# Fitting a minibinder to ribosomal protein bS6

The binder covers a face of the β-sheet of small ribosomal subunit protein bS6 from Haemophilus ducreyi, along with neighboring loops and a helix. Aromatic and aliphatic side chains lie exposed there among charged ones. All structures and effects described here are model predictions, plausible but untested.

Target sequence: MRHYEIVFMVHPDQSEQVPAMIERYTASVTEAGGQVHRLEDWGRRQLAYPINKLHKAHYVLMNVEAPKSVIDELETNFRYNDAVLRNLIVHTKAAVKEASLMAKAKESKTTEVVAEVESKEASE

Starting binder, 71 residues: QSFRVKLLVRKLKRLLRESPIGKYRKEFLRVFEELVKASGGSPELVERAESLKDEQLIVYFEKYIIIVENQ

This is the structural model for those sequences.
Amino acid sequence: MRHYEIVFMVHPDQSEQVPAMIERYTASVTEAGGQVHRLEDWGRRQLAYPINKLHKAHYVLMNVEAPKSVIDELETNFRYNDAVLRNLIVHTKAAVKEASLMAKAKESKTTEVVAEVESKEASE
Amino acid sequence: QSFRVKLLVRKLKRLLRESPIGKYRKEFLRVFEELVKASGGSPELVERAESLKDEQLIVYFEKYIIIVENQ
């Protein structure tokens, strides 16, 4: 078992397939005795540059613990699924369960605003 | 997000749009490093990028841009 981070980008017109893809990929991991430690469905996001005239893609972030055979199967699935525009699979040293910087940035903004207001009141 | 972060994001997006990553890999990594620093990211993110193949690096940069733009 190794830890992996997976990002896959789905054609925006195929966003309705994403829940089923997530279920299938999650099942492949758990049936092999692995775990999904983090799953974030980012929805349709603006691309940095167009891919085949597409300006958006549906992004999914997964952090899994799985055997290499499952990862090879996922890579093959991504390669031959026309709905998957691009993917990234990288090895990680440990489980990643913590919410992404996107989710943490939202939480931090709320905390920082409250702390800043309290600090100004105290010094005035 | 700061104005400098927005400018660096625009610069990285322009590189992705206009430049072959294999020929301009050093410029991409330099701009990414500046963006990571300006956005408060860990230096480990830059080290990870340096170890990736060119095609993986494109997805890695796009992922980081999305994260930064939603801060």

The binder's fourth helix supplies most of the contact, running from target Leu88 past Val7 and Trp42 to Leu101 and Met102. Each round modifies the parent, meaning the best design so far.

## Round 1: Ile66Val

Binder Ile66, in the fourth helix, rests against target Trp42 and Tyr59. Carrying Ile66Val, the modeled complex appears far more stable, and this design becomes the parent. Valine keeps both contacts and adds target Arg45 and Met102. Losing one carbon probably lets the helix settle more closely.

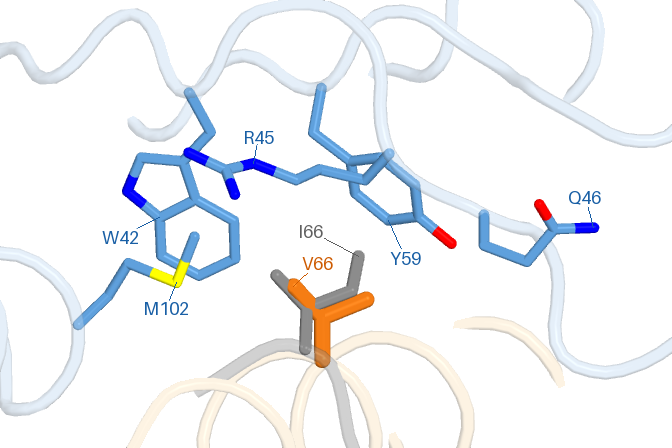
Ile66Val beside target Trp42, Arg45, Tyr59 and Met102, with the old side chain gray, the new one orange and target residues blue. Throughout, dashed lines are the polar contacts of just the one model drawn; a bond that most other predictions lack is treated as absent in the text.

## Round 2: Leu52Met + Gln56Trp + Val66Leu

Binder loop residue Leu52 touches target Val90, Gln56 touches target Leu88, and Val66 occupies the site just described. The modeled complex suggests that these substitutions loosen binding greatly, so the parent stays.

Met52 adds target Leu88 and Trp56 adds target Ile89, while Leu66 keeps valine's partners. However, polar links to target Arg86 and Arg45 disappear. The extra bulk may displace the helix, though no single substitution can be blamed.

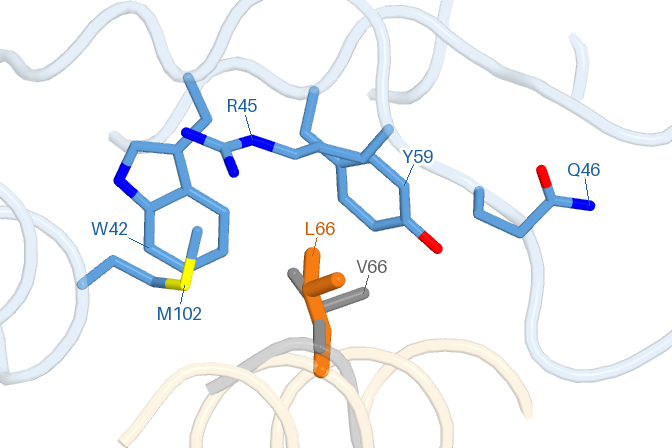
Val66Leu among target Trp42, Arg45, Tyr59 and Met102.

## Round 3: Gln71Ser

The binder's terminal Gln71 only grazes target Leu101, Met102 and Ala105. For predicted binding, Gln71Ser is slightly detrimental and is dropped. Serine settles against target Leu101, but contacts elsewhere rearrange and the salt bridge to target Arg86 is lost, which may explain the small cost.

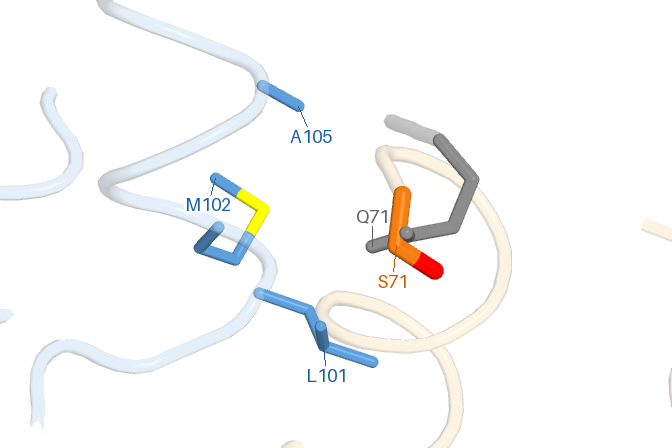
Gln71Ser near target Leu101, Met102 and Ala105.

## Round 4: Ile58Val

Binder Ile58, in the fourth helix, makes marginal contact with target Tyr49 and Arg86. Introduced into the parent, Ile58Val produces essentially no change in predicted binding, and isoleucine stays. Valine is just as peripheral, so the missing carbon was probably contributing little.

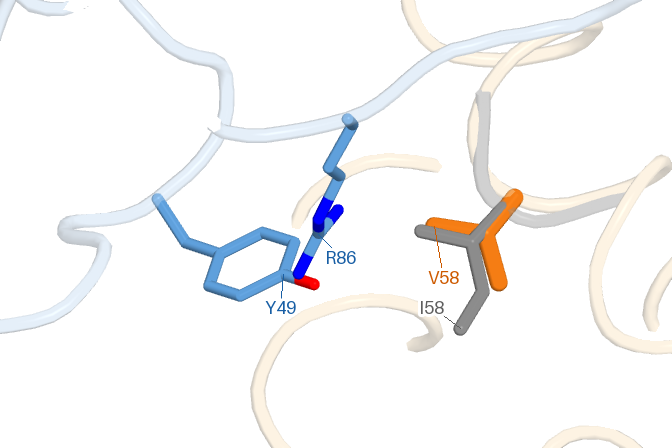
Ile58Val near target Tyr49 and Arg86.

## Round 5: Val59Ile + Ile67Glu

Binder Val59 lies on target Val7, Arg86, Asn87 and Leu88, and Ile67 on target Trp42, Leu101 and Met102. This variant is predicted to be a weaker binder than the parent and is set aside.

Ile59 retains only target Arg86 and Leu88. Glu67 keeps its neighbors and hydrogen-bonds to the backbone of target Leu101, but binder Val66 leaves target Trp42 and the Arg86 salt bridge breaks. Those losses may outweigh the gains.

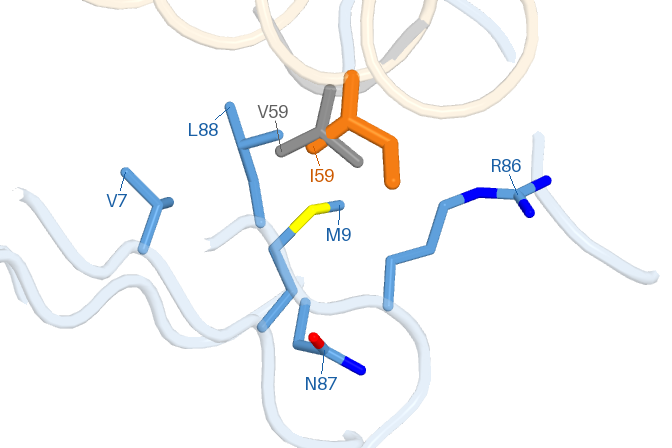
Val59Ile against target Val7, Arg86, Asn87 and Leu88.

## Round 6: Val59Ile + Lys63Thr

The same substitution at 59 now accompanies one at binder Lys63, which touches target Trp42 and forms a salt bridge with target Glu5. The prediction for this pair is an improvement, and both are kept.

Ile59 sits as it does in round 5. Thr63 gives up the salt bridge and lies against target Trp42 and Tyr59. A short, branched side chain plausibly suits these rings, although threonine is not tested alone.

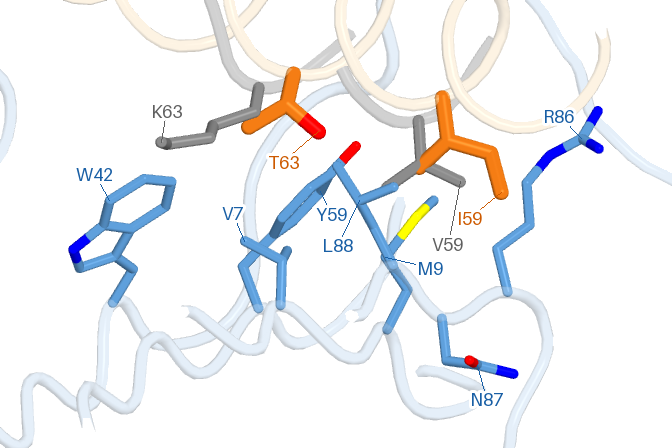
Val59Ile + Lys63Thr with target Trp42, Tyr59, Arg86 and Leu88.

## Round 7: Asn70Ser

Binder Asn70, at the end of the fourth helix, hydrogen-bonds to target Arg45 and touches target Met102. With Asn70Ser, the computed complex appears more stable, and serine joins the parent. It keeps Met102 but loses the hydrogen bond, so the contacts do not explain the gain.

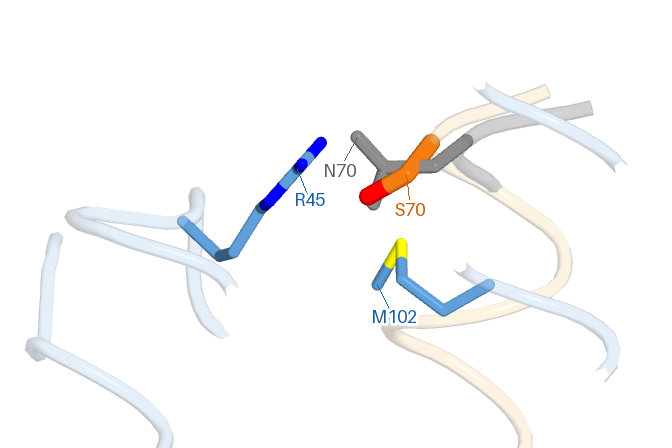
Asn70Ser beside target Arg45 and Met102.

## Round 8: Ile65Val + Ile67Phe

Binder Ile65 touches target Ala48, while Ile67 spans target Trp42, Leu101 and Met102. Modeling suggests that the pair loosens binding greatly, and neither is kept.

Val65 still reaches Ala48, but Phe67 loses Trp42, and binder Tyr64 comes away from target Leu101. A rigid ring fitting poorly at 67 is the likelier cause, though the two effects are not separated.

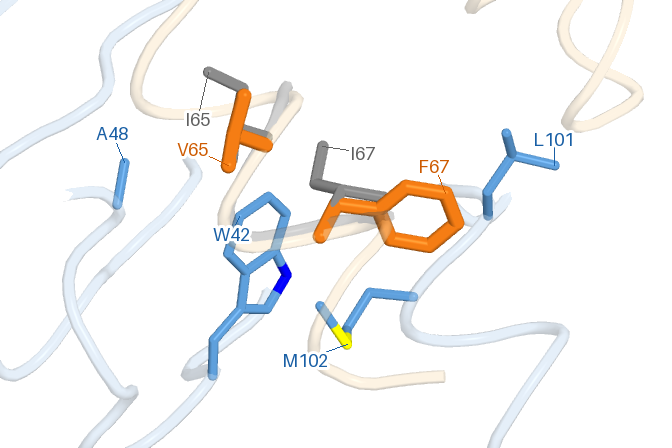
Ile65Val + Ile67Phe with target Trp42, Ala48, Leu101 and Met102.

## Round 9: Val5Ala + Arg48Gln + Glu62Gly

Binder Val5 has no steady target contact. Arg48, in the binder's third helix, pairs with target Glu5 and touches Val90. Binder Glu62 hydrogen-bonds to target Tyr49 and pairs with Arg86. For predicted binding, the trio is slightly beneficial and is carried forward.

Ala5 stays off the interface, Gln48 keeps only Val90, and Gly62 scarcely reaches the target, while binder Ile58 now rests on Tyr49. Both salt bridges seem dispensable here, perhaps because they barely repay the cost of shedding water.

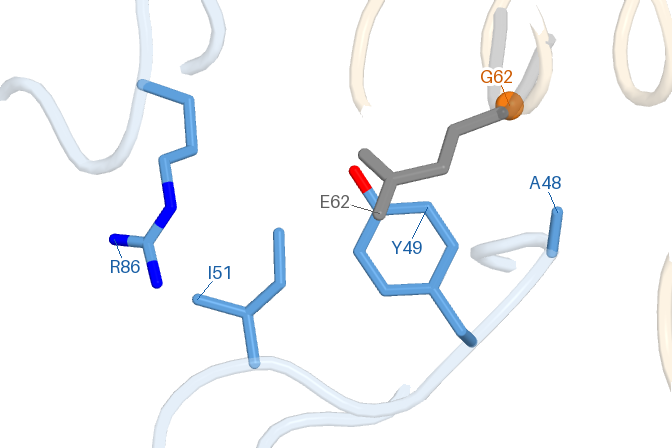
Glu62Gly near target Ala48, Tyr49 and Arg86.

## Round 10: Thr63Val + Val66Ile

Binder Thr63 now touches target Val7, Trp42 and Tyr59, and Val66 touches target Arg45 and Tyr59. Together, the substitutions produce a loss in predicted binding, so the parent stands. Both positions keep their partners, leaving no obvious cause. Round 1 casts suspicion on the larger Ile66, but removing threonine's hydroxyl may also matter.

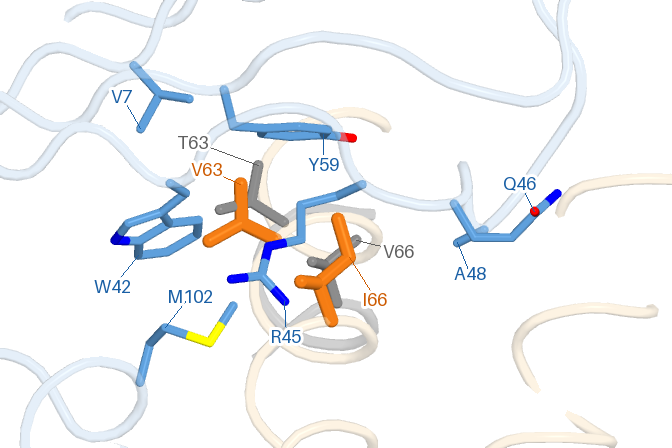
Thr63Val + Val66Ile with target Val7, Trp42, Arg45 and Tyr59.

## Round 11: Gln48Met + Gly62Ser + Thr63Lys

Binder Gln48 touches target Val90, Gly62 skims the surface near target Tyr49, and Thr63 sits on the aromatic patch. The variant is a weaker predicted binder than the parent and is discarded.

Met48 keeps Val90, and Ser62 touches Tyr49 and hydrogen-bonds to target Tyr59. Lys63 regains target Glu5 but lacks threonine's Tyr59 contact. As in round 6, close packing at 63 may be worth more than a charge pair.

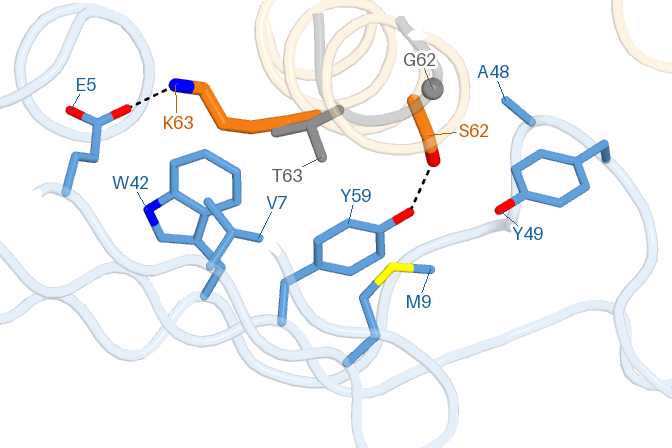
Gly62Ser + Thr63Lys with target Glu5, Trp42, Tyr49 and Tyr59.

## Round 12: Lys37Arg + Ile58Pro

Binder Lys37, in the second helix, makes no lasting target contact, while Ile58 leans on target Tyr49. The computed verdict is a slight improvement, and both enter the parent.

Arg37 remains off the interface. Pro58 keeps Tyr49 and adds a hydrogen bond to it from the binder backbone. Proline is often tolerated near the start of a helix and may help position that backbone, though its share of the gain is unknown.

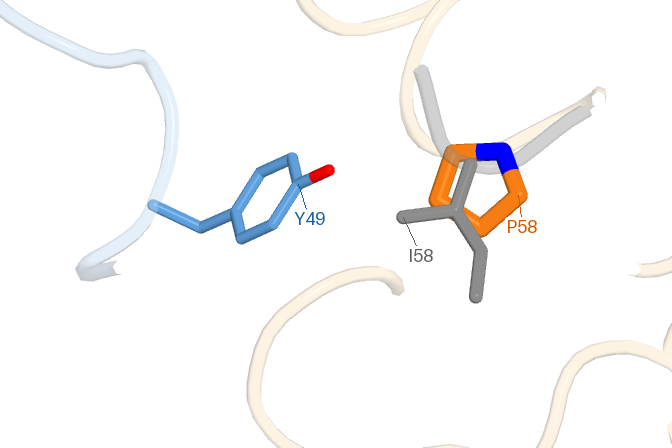
Ile58Pro beside target Tyr49.

## Round 13: Ser70Asn

Binder Ser70 touches target Met102, and its backbone hydrogen-bonds to target Lys109. Carrying Ser70Asn, the modeled complex appears about as stable as the parent, so serine stays. Asparagine restores the hydrogen bond to target Arg45 and loses the one to Lys109. Serine's advantage in round 7 apparently depends on the surrounding sequence.

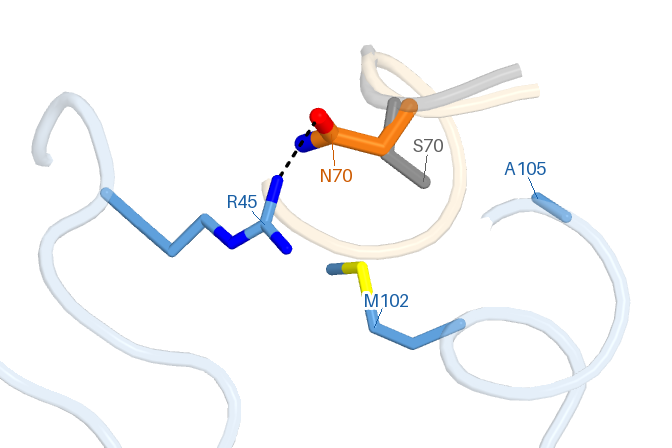
Ser70Asn near target Arg45, Met102 and Ala105.

## Round 14: Leu7Arg + Ile67Glu

Binder Leu7, in the first helix, has no steady partner on the target, and Ile67 touches target Trp42, Leu101 and Met102. The modeled complex suggests that the pair tightens binding slightly, and both are kept.

Arg7 stays clear of the interface. Glu67 keeps isoleucine's contacts and, like binder Gln71, hydrogen-bonds to the backbone of target Leu101. Binder Val66 gains the Trp42 contact that it loses in round 5, so glutamate's value may depend on its background, although Arg7 could also contribute.

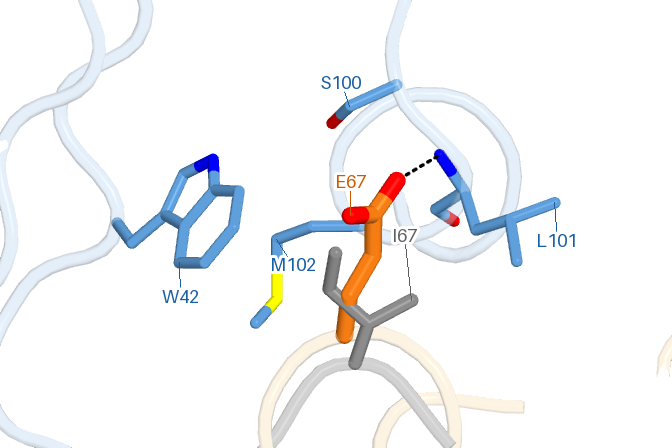
Ile67Glu with target Trp42, Ser100, Leu101 and Met102.

## What the predictions favor

The best design comes from round 14 and is predicted to bind far better than the starting binder.

Its sequence: QSFRAKRLVRKLKRLLRESPIGKYRKEFLRVFEELVRASGGSPELVEQAESLKDEQLPIYFGTYIVEVESQ

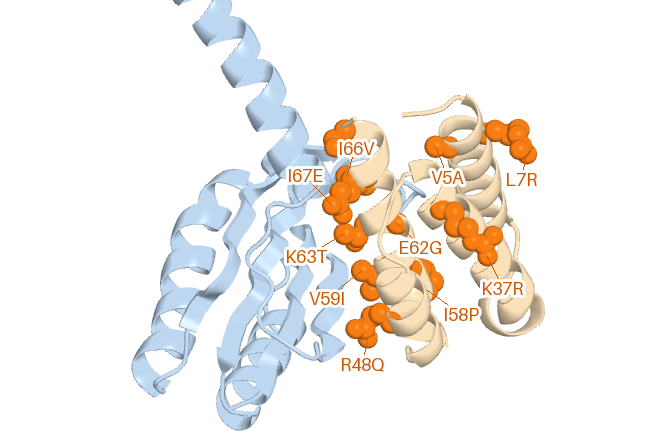
The whole final complex, with the target pale blue, the binder pale orange and side chains that differ from the start as orange spheres.

The predictions favor a helix lying close against the sheet. Binder positions 63, 66 and 67 carry the contact around target Trp42, while Gln56, Ile59 and Tyr60 cover target Leu88. At the margins, binder Gln48 and Leu52 meet target Val90, and Leu16 and Pro58 meet target Tyr49.

The clearest preference is for a small, branched hydrophobic residue, valine, at 66. Serine at 70 matches or beats asparagine. Combined substitutions point more tentatively to compact threonine at 63, glycine at 62, proline at 58, and a nonaromatic side chain at 67 that still reaches Trp42.

The models argue against extra bulk at 66, phenylalanine at 67, and long charged residues kept solely for salt bridges to target Glu5 or Arg86. On this surface, a close fit appears to matter more than additional charge pairs.